# Designing a nanobody against an ImmA/IrrE family metallo-endopeptidase

The target is an ImmA/IrrE family metallo-endopeptidase from Eubacterium callanderi.

Target sequence: MEKYYELLDKAHDQGFRIKEKRCFKSDAEALINRNVIGLSEKLQTQAEKKCALAEELSHFDHNVGNILDMKDTKARQQEYRARKEAIFDMIEPEDLIRAFDHHVSNFFEMAEYLEVTEKFLYEALSVYKQHYGQIMMYEDYMISFDPFYVAQNFNYTPYELNE

Starting nanobody, numbered sequentially: QVQLQESGGGLVQAGSSLRLACAATGSIFSNYVMGWYRQAPGKQRGMVAIILPNGVTAYADSVKGRFTISRDNAKNTVYLQMNSLKPEDTATYYCHARRVIGGFIFAGTNDYWGQGTQVTVSS

In silico complex, binder last:
Amino acid sequence: MEKYYELLDKAHDQGFRIKEKRCFKSDAEALINRNVIGLSEKLQTQAEKKCALAEELSHFDHNVGNILDMKDTKARQQEYRARKEAIFDMIEPEDLIRAFDHHVSNFFEMAEYLEVTEKFLYEALSVYKQHYGQIMMYEDYMISFDPFYVAQNFNYTPYELNE
Amino acid sequence: QVQLQESGGGLVQAGSSLRLACAATGSIFSNYVMGWYRQAPGKQRGMVAIILPNGVTAYADSVKGRFTISRDNAKNTVYLQMNSLKPEDTATYYCHARRVIGGFIFAGTNDYWGQGTQVTVSS
């Protein structure tokens, strides 16, 4: 999967080592310790690995100041922010438009097209809706997030109105 | 299968109002995004207004505040109320329906278009 390889390259460029198929005592999908990111053995697909790695990289990028405060009851809120930021990094409005134009026929096919899990895709559309509202205007497009729908909007310019 | 038939177009003076209607036959509406699109000669067909199954609407910037889309699911009809018409609004207006499947629309196989109705606004 091209996007998983890109994240691996990013992680290596930042000085991380990635170790797959780790057995964790918790339900965590990924854990970070110093410069090592471990991906859980429970992650079975490239899409699952990609989502988990993206979340850990976003968590590191945005939580450097207090990353060591892992026992804080606020750790859940920081993880949610990292997941939200991973969504914006991995899924851009252009990707949503391309998925719609690809003629995907259901939510599962859209998730496969974008190379993400269905859980990640559902949360991504929810985060976009929370951030932009139910409908986002993007360039010449209208993007609805629930239901997922894309329409193209054209405006005439003044120079096209000949006298 | 869904068939859409527009009505209500015509020739009017600038500043006038028109109400377009789009009647659907066949299976219908409650799971469809409905919309009005328009195409002037030499231009691409573009969105004017849409209405989602839950009633949320969106409009092209050029018509906001002047046009209102509404739907009557019991009559299988969608309307476009067009107020303060301008010569720039001159176009063929098309009704469009697209089915929602599982919170998500499958392009190309769930699309229906009407034949179009001409709206001409003279100065």

All structures and binding effects here are computed predictions rather than measurements.

## 1. Mutant I105->V + N110->P

In the event of I105->V + N110->P, predicted affinity for the target increases. Like isoleucine, valine at this CDR3 position makes a backbone hydrogen bond with target F148 and packs against target Y149. Binder position 110 has no lasting contact before or after. Elsewhere, binder L52 now reaches target S144, and binder F104 reaches target L125. The loop may settle better with a smaller side chain or a stiffening proline, but neither swap can be credited alone. This mutant becomes the running best.

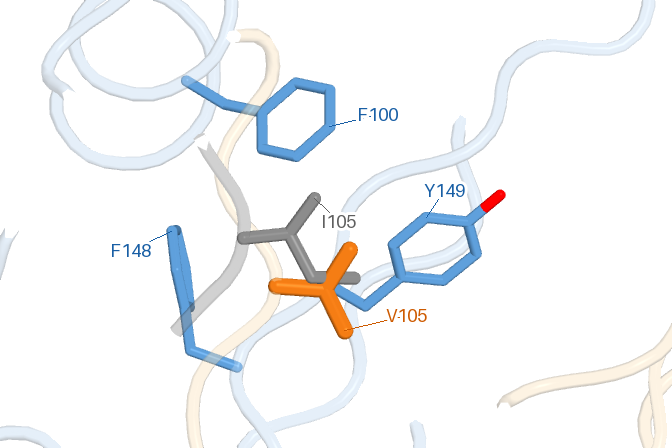
I105->V beside target F100, F148 and Y149, with the old side chain gray, the new one orange and target residues blue. Here and below, any dashes link polar atoms that lie close in one sampled model; only those that persist from model to model count as bonds in the text.

## 2. Mutant L52->N

Versus the running best, L52->N is predicted to bind better. In CDR2, leucine rests against target Q134, I135 and S144. Asparagine instead hydrogen-bonds to target S144 and Y149 while packing on P147 and Y149. Binder Y37 loses its bond to target Y149, but binder A58 gains contact with target M142, and binder G108 forms a backbone bond with target V104. The serine and tyrosine hydroxyls probably favor a small amide over a hydrocarbon. N52 is carried forward.

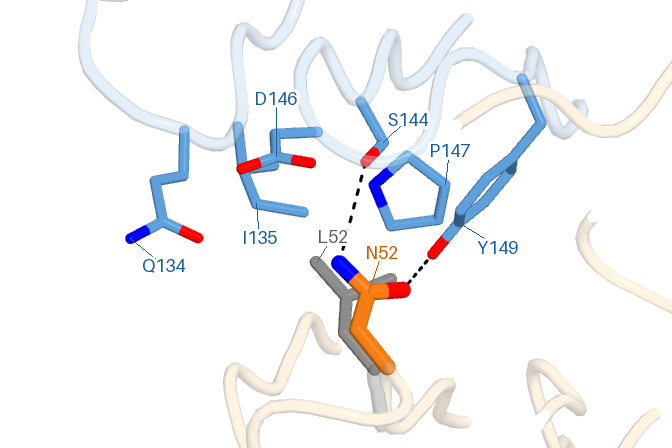
L52->N among target Q134, I135, S144, D146, P147 and Y149.

## 3. Mutant V105->M + A107->I

V105->M + A107->I seems to diminish predicted affinity sharply. In the running best, binder V105 lies along target F148 and Y149, and binder A107 sits against target F100 and H103. Both CDR3 swaps add bulk, so crowding is plausible, but the mutant has no reliable modelled placement in which to check. Neither is kept.

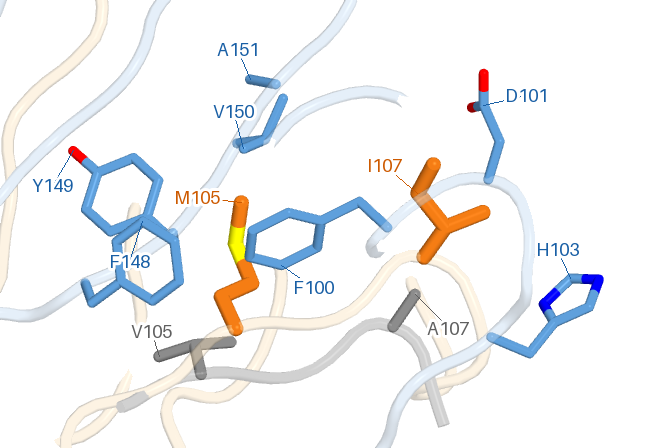
V105->M + A107->I near target F100, H103, F148 and Y149.

## 4. Mutant N52->H + Y59->K

Note on N52->H + Y59->K: predicted binding goes down. Histidine touches target I135 and P147 but lacks asparagine's bonds to S144 and Y149. Nearby, binder P53, N54 and A58 lose their links to target P147, Q134 and M142, respectively, and new bonds from binder Y37 and G108 do not compensate. Binder Y59 only grazes target M137, and lysine finds no regular partner. The larger ring at 52 is therefore the likelier cause. Both swaps are dropped.

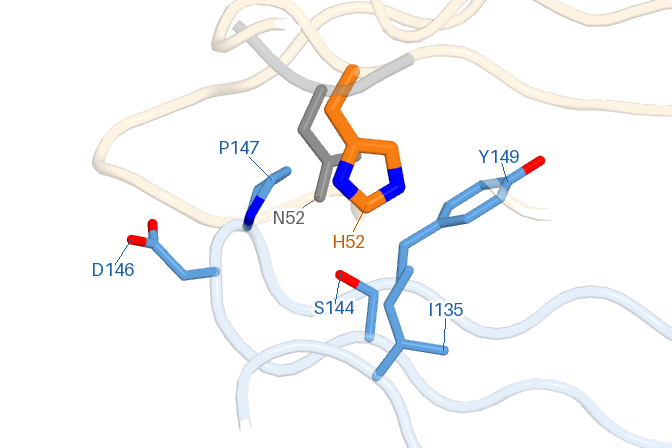
N52->H among target I135, S144, D146, P147 and Y149.

## 5. Mutant I50->N + A58->G + R98->V

In the event of I50->N + A58->G + R98->V, predicted affinity falls steeply. Binder I50 and A58, in CDR2, normally cover target I135, M142 and Y149 between them, while R98, in CDR3, bonds to the backbone of target V150. An amide and a glycine would cover that hydrophobic patch poorly, and valine cannot make arginine's bond. With no dependable structure for the mutant, these effects cannot be separated. The running best stands.

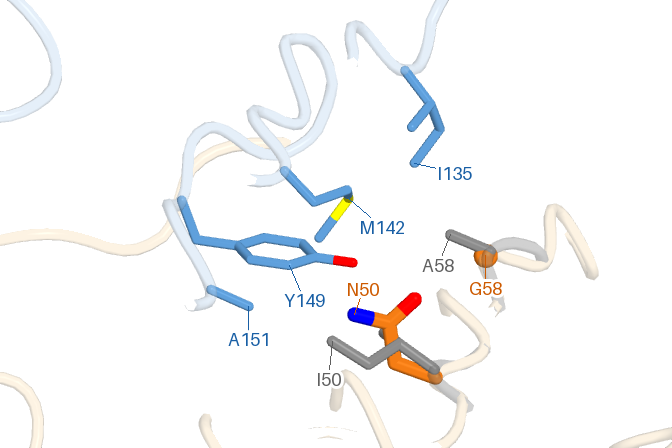
I50->N + A58->G laid onto the earlier pose, near target I135, M142, Y149 and A151.

## 6. Mutant A107->P + T109->N

Versus the running best, A107->P + T109->N is expected to bind better. Proline keeps alanine's contacts with target F100 and H103, while position 109 gives up a faint touch on target S105. Binder V105 gains contact with target P147 and binder F106 with target F100, although binder G108 loses its backbone bond. Proline may hold CDR3 in a useful shape, but it is not tested alone. Both swaps are carried forward.

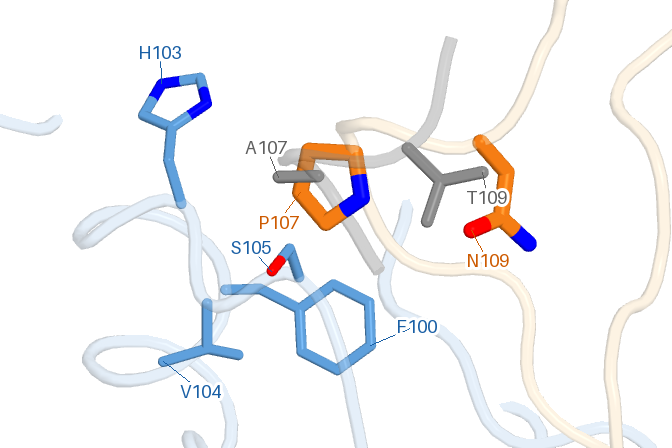
A107->P + T109->N beside target F100, H103, V104 and S105.

## 7. Mutant N54->D + V56->T + R99->E

N54->D + V56->T + R99->E seems to diminish affinity in the prediction. In CDR2, aspartate retains the hydrogen bond to target Q134, and threonine adds another while still packing on target I135. CDR3 position 99 has no stable contact either way. The contacts do not explain the loss, though the added negative charge may be unwelcome on an acidic target. The mutant is set aside.

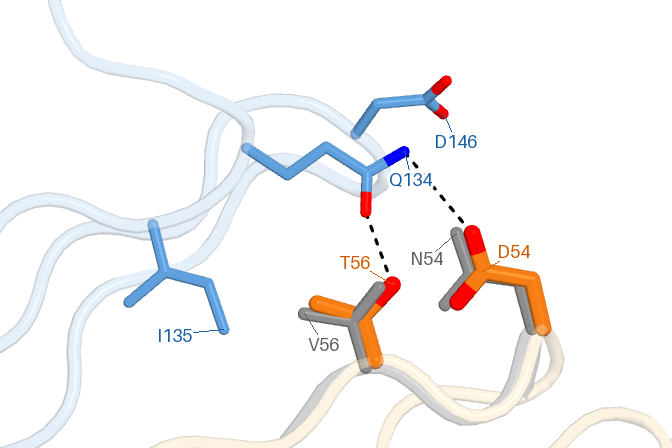
V56->T + N54->D near target Q134, I135 and D146.

## 8. Mutant V33->I + F106->Y

Note on V33->I + F106->Y: predicted binding drops a long way. Binder V33, in CDR1, normally packs on target Y149, and binder F106 nestles among target F100, V104, S105, N106, F107 and M110. Tyrosine could push a hydroxyl into this largely hydrophobic site, and isoleucine could crowd Y149. The mutant cannot be placed with confidence, so either may be responsible. Neither is kept.

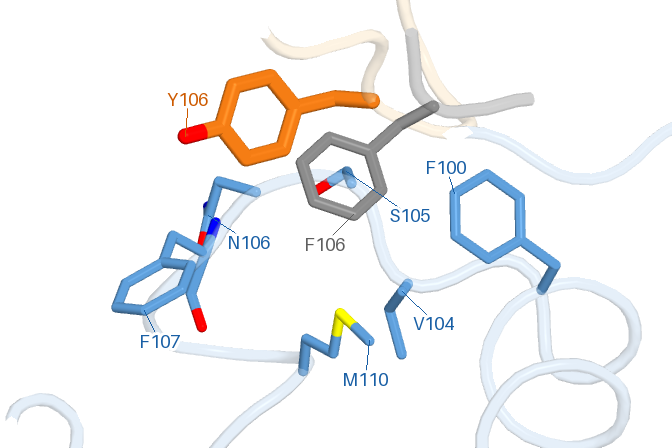
F106->Y laid onto the earlier pose, among target F100, V104, S105, N106, F107 and M110.

## 9. Mutant N54->D

In the event of N54->D alone, affinity will probably decrease, according to the prediction. The hydrogen bond to target Q134 survives, and the side chain barely changes size, which points to charge. Repulsion from nearby target D146 is a reasonable inference, and this swap may also account for the loss in mutant 7. Binder N54 stays.

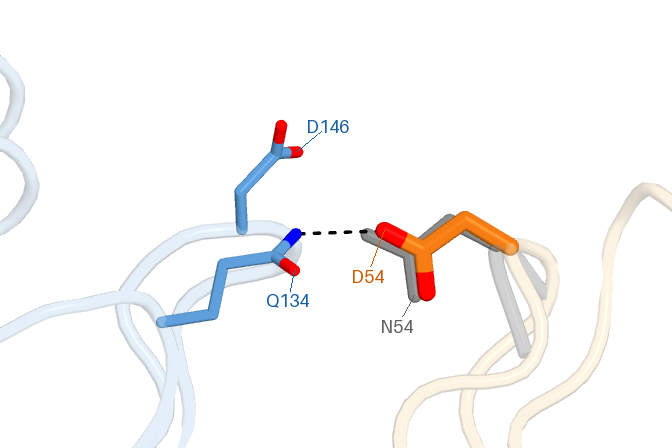
N54->D near target Q134 and D146, with the old binder laid onto the new pose.

## 10. Mutant V56->T + T57->A + R98->A

Versus the running best, V56->T + T57->A + R98->A binds better as modelled. Threonine at 56 keeps valine's shape and its packing on target I135, and turns a simple contact with target Q134 into a hydrogen bond. Position 57 only brushes I135 before and after. Binder R98 has no persistent contact by this stage, nor does alanine, and binder V105 loses its touch on target P147. The new bond is an attractive explanation, although V56->T is never tested alone. All three swaps join the running best.

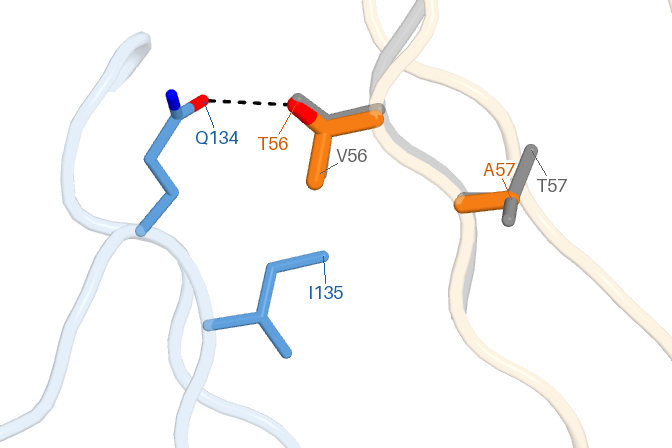
V56->T + T57->A beside target Q134 and I135.

## 11. Mutant N52->L + A98->F

N52->L + A98->F seems to lower predicted affinity. Leucine packs against target Q134, I135, S144 and P147 but cannot hydrogen-bond to S144 or Y149. Phenylalanine at 98 reaches target Y149, while binder I50 loses that contact and binder F106 loses target F100. The result agrees with a preference for asparagine at 52, though the new ring may contribute. Both swaps are discarded.

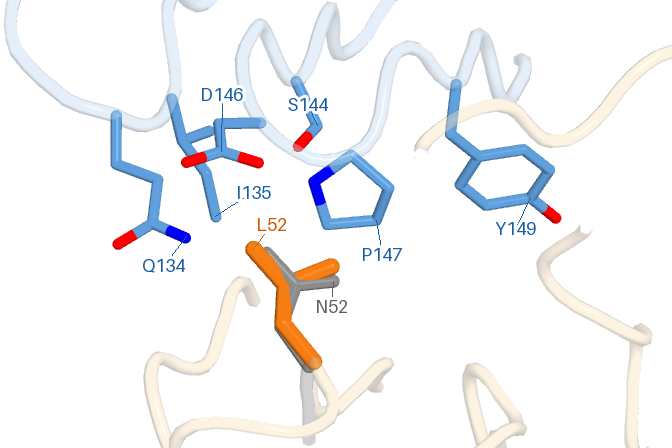
N52->L among target Q134, I135, S144, D146, P147 and Y149.

## 12. Mutant P53->D + N54->L + V105->T

Note on P53->D + N54->L + V105->T: computed binding goes down heavily. In the running best, binder P53 rests on target P147, binder N54 bonds to target Q134, and binder V105 packs on target Y149. The swaps introduce a charge, remove a hydrogen-bonding group and make a hydrophobic side chain polar. Any of these could hurt, and no trustworthy pose emerges to distinguish them. None is kept.

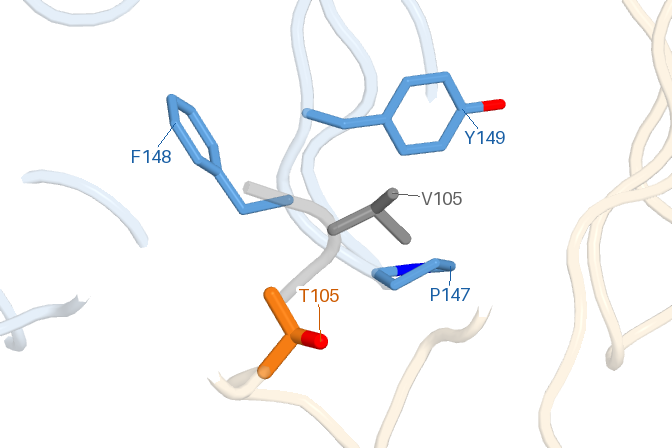
V105->T laid onto the earlier pose, beside target P147, F148 and Y149.

## 13. Mutant A58->L

In the event of A58->L, predicted affinity decreases greatly. Alanine fits against target I135 and M142, whereas leucine meets I135 and M137, and the whole binder shifts. Binder Y37 picks up target N153, but binder I50 leaves target Y149, binder F104 leaves target L125, and binder V105 loses its backbone bond with target F148. Leucine appears too large for this spot, disturbing contacts as far away as CDR3. A58 stays.

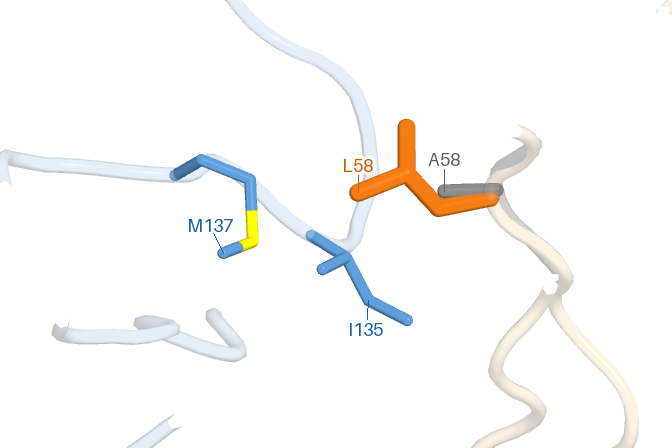
A58->L near target I135 and M137, with the old binder laid onto the new pose.

## 14. Mutant A57->I + F104->P

Versus the running best, A57->I + F104->P is predicted to bind far worse. Binder F104 spans target F107, L125 and F148, but proline reaches only F148. Binder G103 loses its backbone bond with that residue and binder P53 leaves target P147, while binder M47 gains target M142. Position 57 gives up only a marginal contact, so the missing aromatic ring and constrained backbone at 104 are the likelier causes. The running best is unchanged.

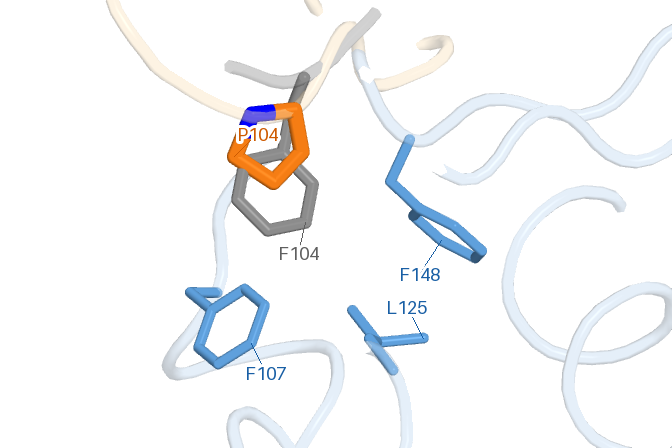
F104->P beside target F107, L125 and F148.

## 15. Mutant V33->F + F104->L

V33->F + F104->L seems to diminish modelled affinity severely. Binder V33 ordinarily sits against target P147 and Y149, where a ring may not fit. Leucine at 104 is still hydrophobic but may fill the space among target F107, L125 and F148 less well. The mutant yields no credible arrangement, leaving both explanations open. Neither swap is kept.

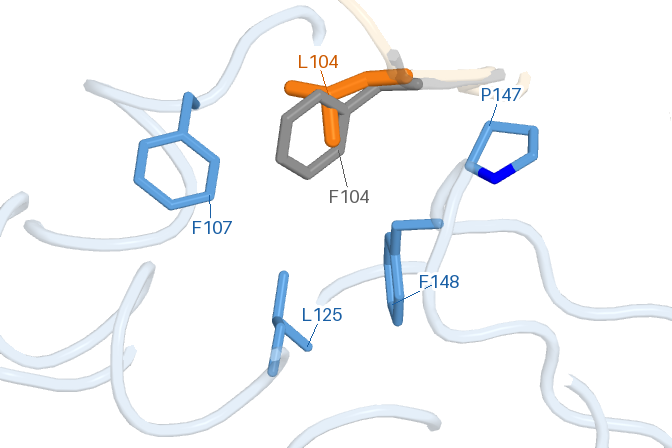
F104->L among target F107, L125, P147 and F148.

## 16. Mutant G103->A + F106->G

Note on G103->A + F106->G: predicted binding falls markedly. Alanine preserves the backbone bond with target F148. Glycine at 106, however, abandons phenylalanine's broad packing and only skims target F100 and V104. The binder shifts, with its F104 leaving target L125 and touching target S105 and N106. Emptying the site at 106 probably does most of the damage. Both swaps are dropped.

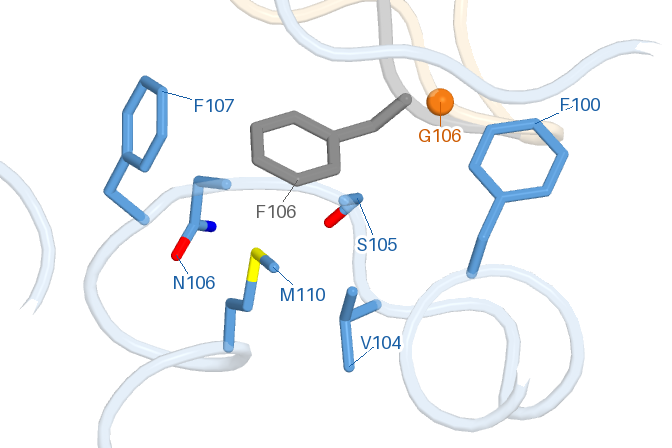
F106->G among target F100, V104, S105, N106, F107 and M110.

## The overall best design

The overall best is mutant 10, carrying L52->N + V56->T + T57->A + R98->A + I105->V + A107->P + T109->N + N110->P. It is predicted to bind far better than the starting nanobody, with moderate confidence in its modelled interface.

Final sequence: QVQLQESGGGLVQAGSSLRLACAATGSIFSNYVMGWYRQAPGKQRGMVAIINPNGTAAYADSVKGRFTISRDNAKNTVYLQMNSLKPEDTATYYCHAARVIGGFVFPGNPDYWGQGTQVTVSS

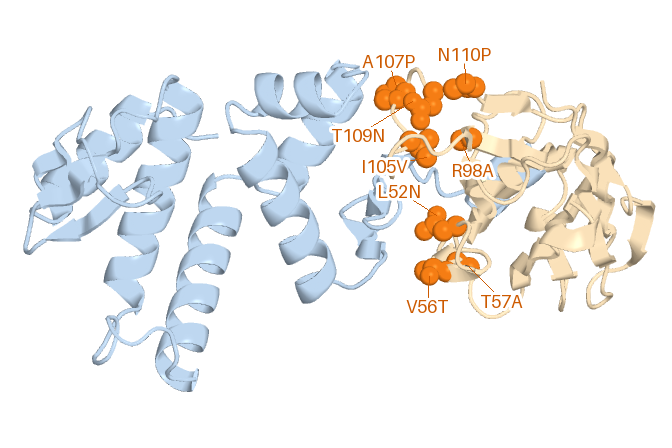
The whole final complex, with the target pale blue, the binder pale orange and side chains that differ from the start as orange spheres.

## What this target wants from a binder

In CDR3, the predictions favor phenylalanines at binder positions 104 and 106, the first against target F107, L125 and F148, and the second among target F100, F107, M110 and the intervening loop. Binder G103 and V105 hold target F148 through backbone hydrogen bonds, and a compact proline at 107 sits against target F100 and H103.

In CDR2, they favor asparagine at binder position 52 to bond with target S144 and Y149, and neutral polar side chains, N54 and T56, facing target Q134. Binder I50 and A58, together with V33 in CDR1, supply closely fitted hydrophobic packing across target I135, M142, P147 and Y149.

The clearest things to avoid, each predicted from a single swap, are aspartate at binder position 54, leucine at 52 and the bulk of leucine at 58. Combined swaps also argue, less directly, against replacing either phenylalanine or enlarging the side chains at binder positions 33 and 105.